The binder covers two patches on the small ribosomal subunit protein eS24 of Methanocaldococcus jannaschii: a leucine-bearing loop flanked by charged strands, and a helical stretch where hydrophobic side chains lie beside accessible backbone.

Target sequence: MEIKILSERYNPLLKRKEYRFIVDHDGPTPTFKDVKLKLAAILNANKDLLIVEKIVEEAGMQRARGYAKLYDNEEMLKLVEREHILRKNKIEEETAAEEGE

Starting binder sequence: HLSRAERKRLIRIYKRIARRLLPRAQRLVRQARREGAANPDIEEATDALAEKLSDLFPDPDASPNILRLMVEMLRILIAMALQVLAEHRASQ

Predicted structure:
């Protein structure tokens, strides 16, 4: 499995880098976990701040296109990310924020 | 520490405010786009908050802290969108 970053853009309002990338693979479509771990290594990034949002196969089943986000901090990540994306990325959701108690 | 009643009250208050602010932010984004003043950072941020709020509005146990921060972000986005529009109009 090989990952190539196609573009990077920083959004200062969401305090995150936004990546578009491709995955070249010889087997079945890579899982979100496989892509997340490889992408974090390539970016030298904390995987707990990295969100893989989508992986879409191109025709031929040997290349997928992906979109990922790397947040500056956990607060912004948990603020803006939807629950189903957090679950796909295995990030614990802040639903019972006991800090408010 | 918040009581259960106080927590439920804050959730209702922040949801009410967010329900008012989100459409205003969305209208300003559309207006900026119509006038050729679109700002991709503001558009992306507004869309992201709208998507998160779609999870939060139906959740009776949504975090009051998260809802408060959503309201704060919406106020910032509205102020920025108004400024972008004003600067664009002044340059015409």
């Amino acid at each position: 499995m090989e990952i190539k970053i196609l573009s990077e853009r920083y959004n200062p309002l969401l305090k995150r880098k936004e990546y578009r990338f491709i995955v070249d693979h010889d087997g079945p479509t890579p899982t979100f976990k496989d892509v997340k771990l490889k992408l974090a290594a390539i970016l030298n990034a904390n995987k707990d701040l990295l969100i893989v949002e989508k992986i879409v196969e191109e025709a031929g089943m040997q290349r997928a296109r992906g979109y990922a986000k790397l947040y500056d901090n956990e607060e912004m990540l948990k603020l803006v990310e939807r629950e189903h994306i957090l679950r796909k990325n295995k990030i614990e959701e802040e639903t019972a924020a006991e800090e408010g108690e | 520490h918040l009581s259960r009643a106080e927590r439920k009250r804050l959730i209702r208050i922040y949801k009410r405010i967010a329900r008012r602010l989100l459409p205003r932010a969305q209208r300003l984004v559309r207006q900026a786009r119509r006038e050729g003043a679109a700002n991709p950072d503001i558009e992306e941020a507004t869309d992201a908050l709208a998507e998160k709020l779609s999870d939060l509005f139906p959740d009776p146990d949504a975090s009051p802290n998260i809802l408060r921060l959503m309201v704060e972000m919406l106020r910032i986005l509205i102020a920025m969108a108004l400024q972008v529009l004003a600067e664009h109009r002044a340059s015409q």

The first patch spans target R9 to E18 and the second M76 to E83, and binder helices 2 and 3 reach both. All structures and outcomes here are computed, and none has been tested in the laboratory.

## Round 1: L49G

Binder L49, on helix 2, only grazes target V80. With glycine there, computed binding is essentially unchanged, and the starting design remains the current lead. G49 makes no lasting contact, suggesting that the leucine adds little.

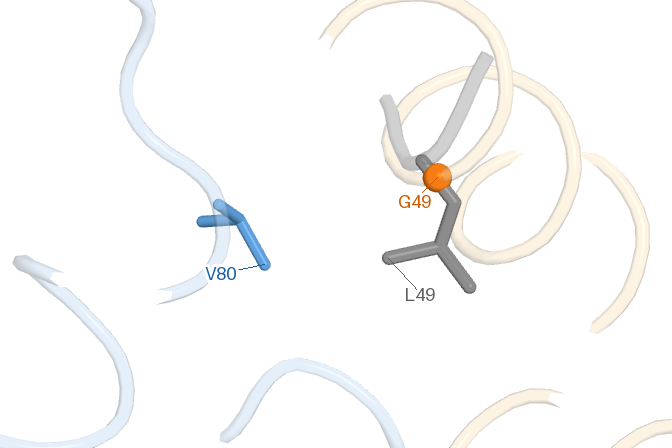
L49G beside target V80, with the old side chain in gray, the new in orange and target residues in blue. Here and below, any dashes link polar atoms that lie close in one sampled model; the text goes by what most predictions agree on, which may be fewer bonds.

## Round 2: M73I

Binder M73, on helix 3, rests against target L79. Isoleucine brings a large predicted loss. The binder can no longer be placed reliably, perhaps because a β-branched side chain fits poorly among the present neighbours.

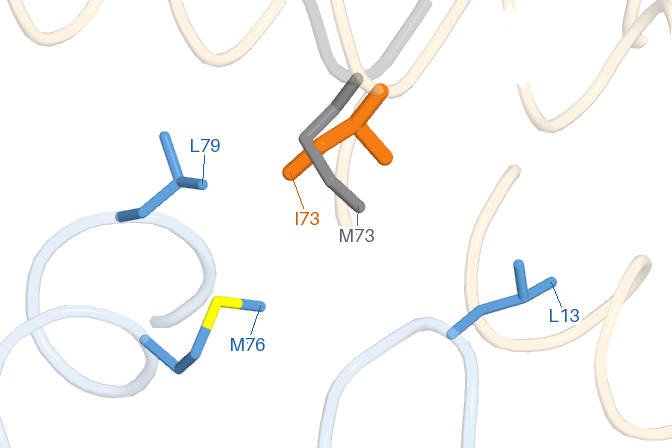
M73I with target L13, M76 and L79.

## Round 3: E44T+K52R+M73I

On helix 2, binder E44 pairs with target R16, while K52 hydrogen-bonds to the backbone of target K78 and E81; binder M73 meets target L79. Computed binding goes down sharply, leaving no dependable pose. M73I alone could account for this.

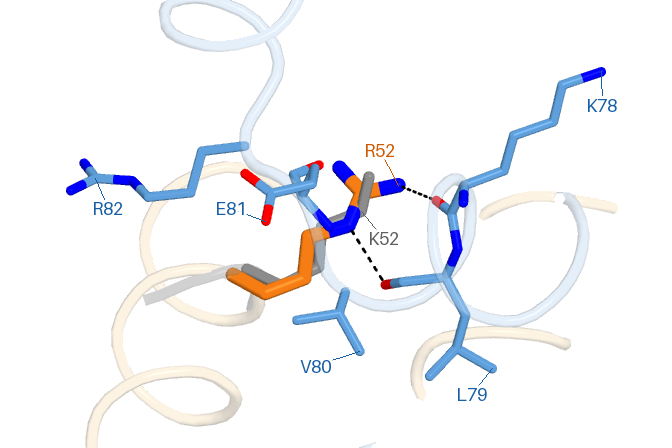
K52R with target K78 through R82.

## Round 4: E44T+L77I

Binder E44 bridges to target R16 but lies near the like-charged E18, and L77 on helix 3 brushes target L13. The variant is predicted to bind more tightly and becomes the current lead. Both new residues touch the target only lightly. Relief of charge repulsion may outweigh the lost salt bridge, though neither change is tested alone.

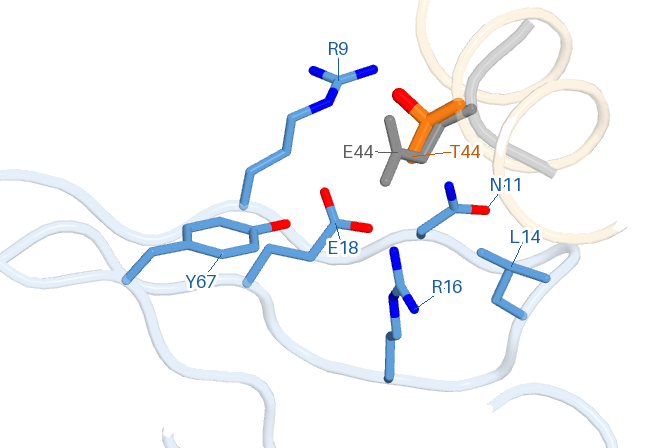
E44T with target N11, L14, R16 and E18.

## Round 5: P40Y+D41T+I77A

On helix 2, P40 lies against target R9, and D41 forms a salt bridge with it; binder I77 skims target L13. The modelled interaction gets much weaker. No trustworthy pose remains, and the missing charge pair is one possible cause.

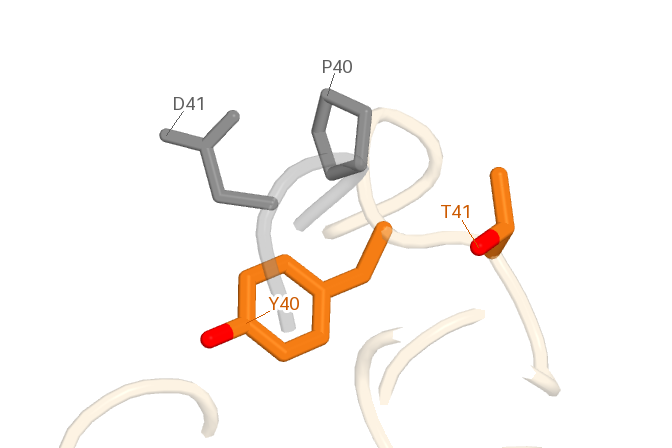
D41T and P40Y, with the old binder laid onto the new pose.

## Round 6: I42V+T44I+M70N

Binder I42 contacts target L13, T44 lightly meets the first patch, and M70 on helix 3 covers target L79. This combination is predicted to bind far worse. Its placement is uncertain, but trimming hydrophobic contact at both patches may be too costly here.

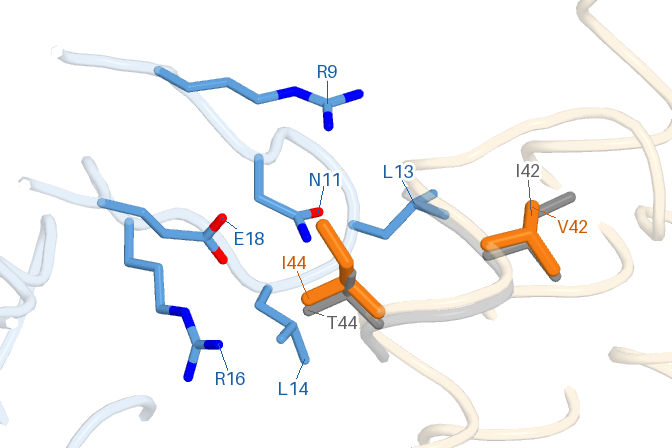
T44I and I42V with target L13, L14, R16 and E18.

## Round 7: D41N+T44I+M80H

Binder D41 pairs with target R9, T44 makes only glancing contacts, and M80 on helix 3 leans on target L13. Computed binding goes down. I44 lies against target R9 and E18, and H80 against L13. N41 retains its backbone hydrogen bond to target N11 but loses the salt bridge, which may contribute.

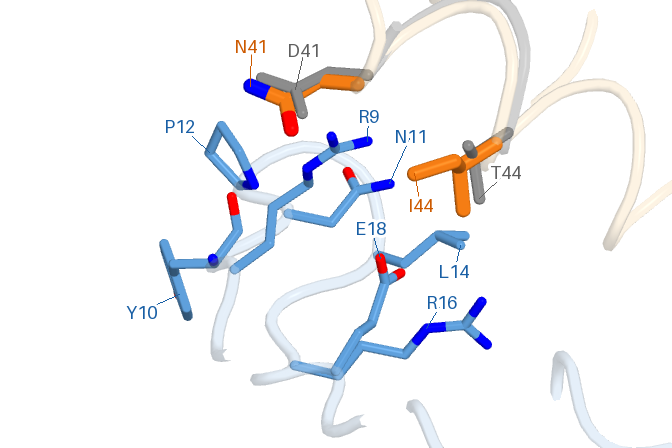
D41N and T44I with target R9, N11, P12 and E18.

## Round 8: M80K

Binder M80 sits against target L13. Lysine gives a slight predicted gain and joins the current lead. K80 has no persistent target contact, so the contacts do not explain the gain.

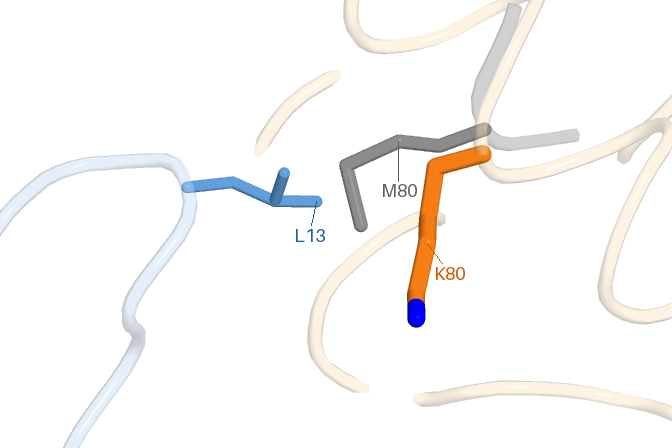
M80K beside target L13.

## Round 9: D41N+I42V+F57L

Binder D41 and I42 engage target R9 and L13, whereas F57, further along helix 2, has no regular target partner. A large predicted loss follows, with no reliable pose. Weakened contacts or altered packing within the binder could be responsible.

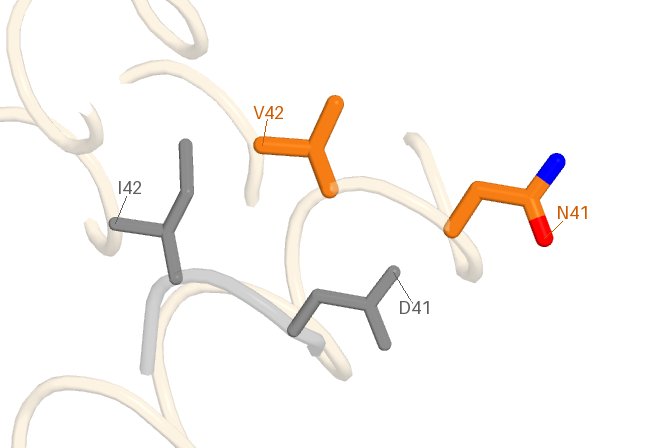
D41N and I42V, with the old binder superimposed on the new pose.

## Round 10: D41N+M73I+I76G

In the current lead, D41 pairs with target R9, M73 contacts target M76, and I76 on helix 3 grazes target L13. The variant is predicted to bind more weakly. N41 hydrogen-bonds to target R9 and Y10, but I73 makes only faint contacts, and binder I42 leaves target L13. Looser hydrophobic packing is a plausible cause.

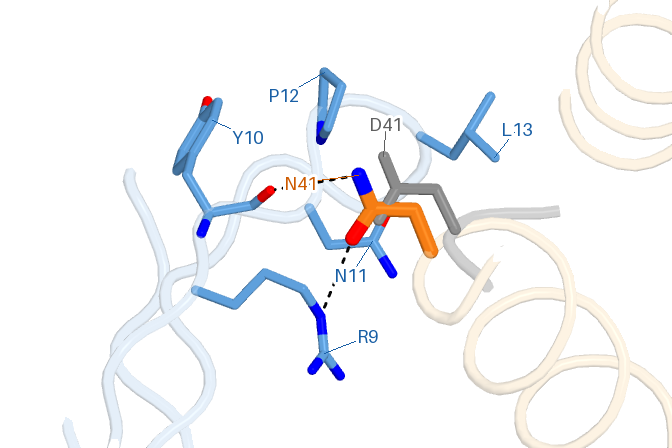
D41N with target R9 through L13.

## Round 11: D41N+K52R+S63D

Binder D41 bridges to target R9, K52 bonds to the backbone of target K78 and E81, and S63, in a binder loop, makes no stable contact. Computed binding goes down steeply, and the pose is unresolved. Arginine's broader tip may suit that backbone poorly, although its effect is not isolated.

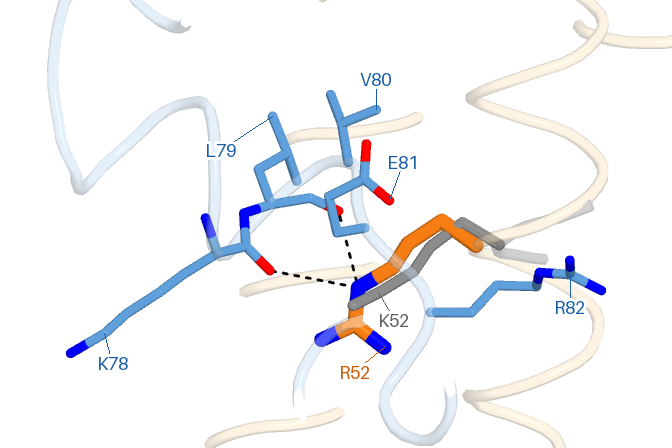
K52R beside target K78, L79 and E81.

## Round 12: T44Y

Binder T44 skims target N11, L14, R16 and E18. With tyrosine, the modelled interaction gets far weaker. The ring lies on target R9 and E18, while binder D41 loses target N11 and binder I42 loses target L13. Its bulk appears to pry these neighbours away.

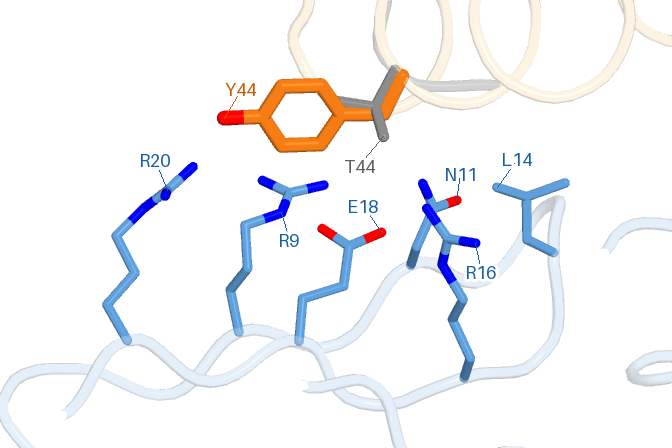
T44Y with target R9, N11, R16 and E18.

## Round 13: L69G+M70N+M73I

On helix 3, L69 and M70 both contact target L79, and M73 meets target M76. Computed binding goes up, making this the current lead. G69 scarcely reaches target L79, N70 hydrogen-bonds to its backbone, and I73 settles against target M76 and L79. Binder K80 also meets target L13. Smaller neighbours may let isoleucine fit where it previously did not, so the changes probably act together.

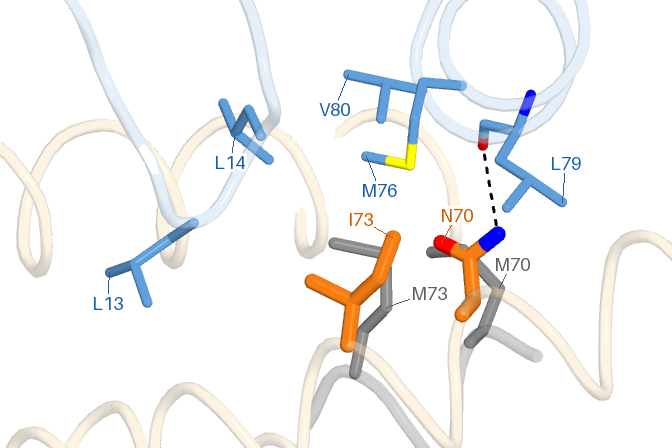
M73I and M70N with target M76, L79 and V80.

## Round 14: D41N+I42V+K80H

Binder D41 pairs with target R9, while I42 and K80 both contact target L13. Predicted binding holds about level, and the current lead stays. N41 hydrogen-bonds to target R9, H80 keeps the L13 contact, and V42 nearly loses it. A neutral hydrogen bond seems able to replace the salt bridge in this setting.

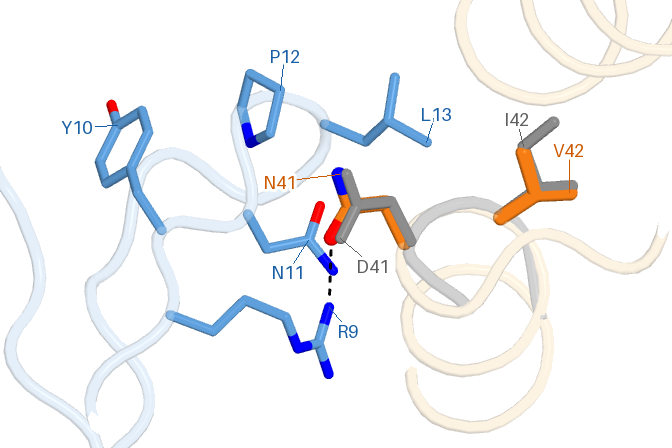
D41N and I42V with target R9, N11 and L13.

## Round 15: K52M+D55Y+I73Y

Binder K52 bonds to the backbone of target K78 and E81, D55 on helix 2 pairs with target R82, and I73 covers target M76 and L79. The result is a large predicted loss, without a credible pose. Removing both polar anchors while adding bulk probably disrupts the hold on the second patch.

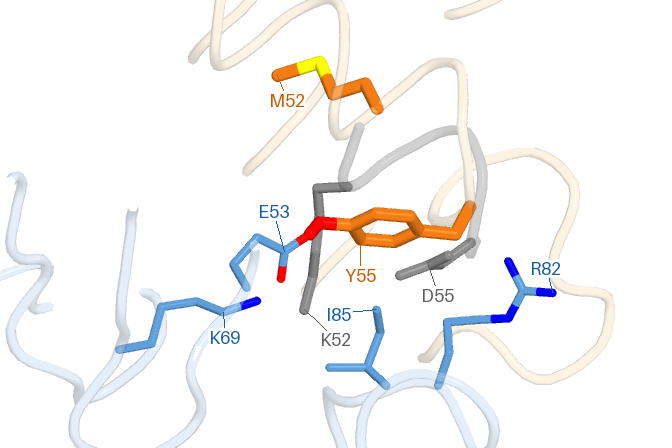
D55Y and K52M with target E53, K69, R82 and I85, the old binder laid onto the new pose.

## Round 16: D41Y+I73W+K80L

Binder D41 engages target R9 and N11, I73 meets target M76 and L79, and K80 touches target L13. The variant is predicted to bind much more weakly. Y41 spreads over target R9 and N11 to L13, W73 additionally reaches target L13 and K15, and L80 stays on L13. This wider packing apparently cannot offset the polar bonds lost at position 41, or the rings may crowd the interface.

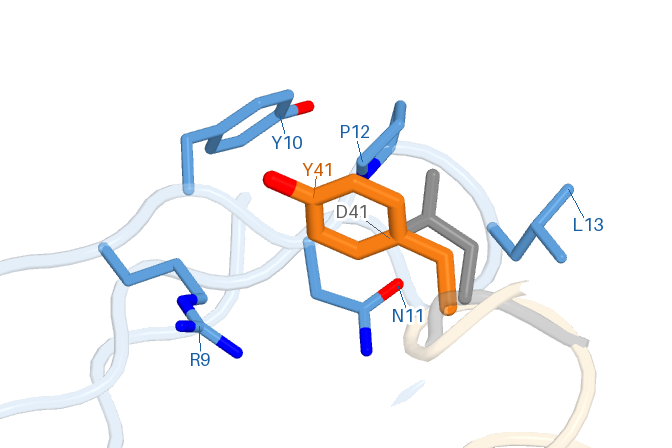
D41Y with target R9 through L13, the old binder laid onto the new pose.

The best design overall comes from round 13. It carries E44T+L69G+M70N+M73I+L77I+M80K and is predicted to bind far better than the start.

Final binder sequence: HLSRAERKRLIRIYKRIARRLLPRAQRLVRQARREGAANPDIETATDALAEKLSDLFPDPDASPNILRGNVEILRIIIAKALQVLAEHRASQ

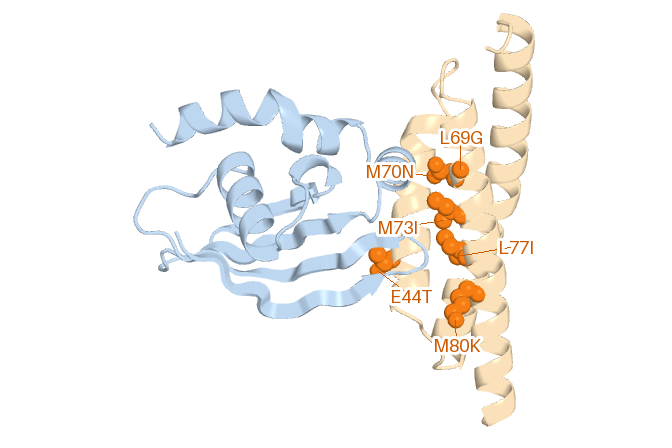
The final complex, with the target pale blue, the binder pale orange and side chains that differ from the start as orange spheres.

At the first patch, the predictions favor a small polar residue at binder position 41 to engage target R9 and N11. Aspartate serves throughout, while asparagine appears without a predicted loss only after helix 3 is remodelled. Binder I42 and A45 supply compact hydrophobic cover for the target's L13 and L14 loop, and position 44 appears to suit a small neutral residue such as threonine.

At the second patch, they favor lysine at binder position 52 for the target backbone, and acidic residues at 51 and 55 for target R82. Binder I66 and a medium-sized hydrophobic residue at 73 cover target L79, with N70 bonding to its backbone. Isoleucine at 73 is favored only alongside G69 and N70.

The predictions argue against tyrosine at binder position 44 and, less directly, against aromatic residues at 41, 55 or 73 and replacement of K52, all of which occur only in combinations.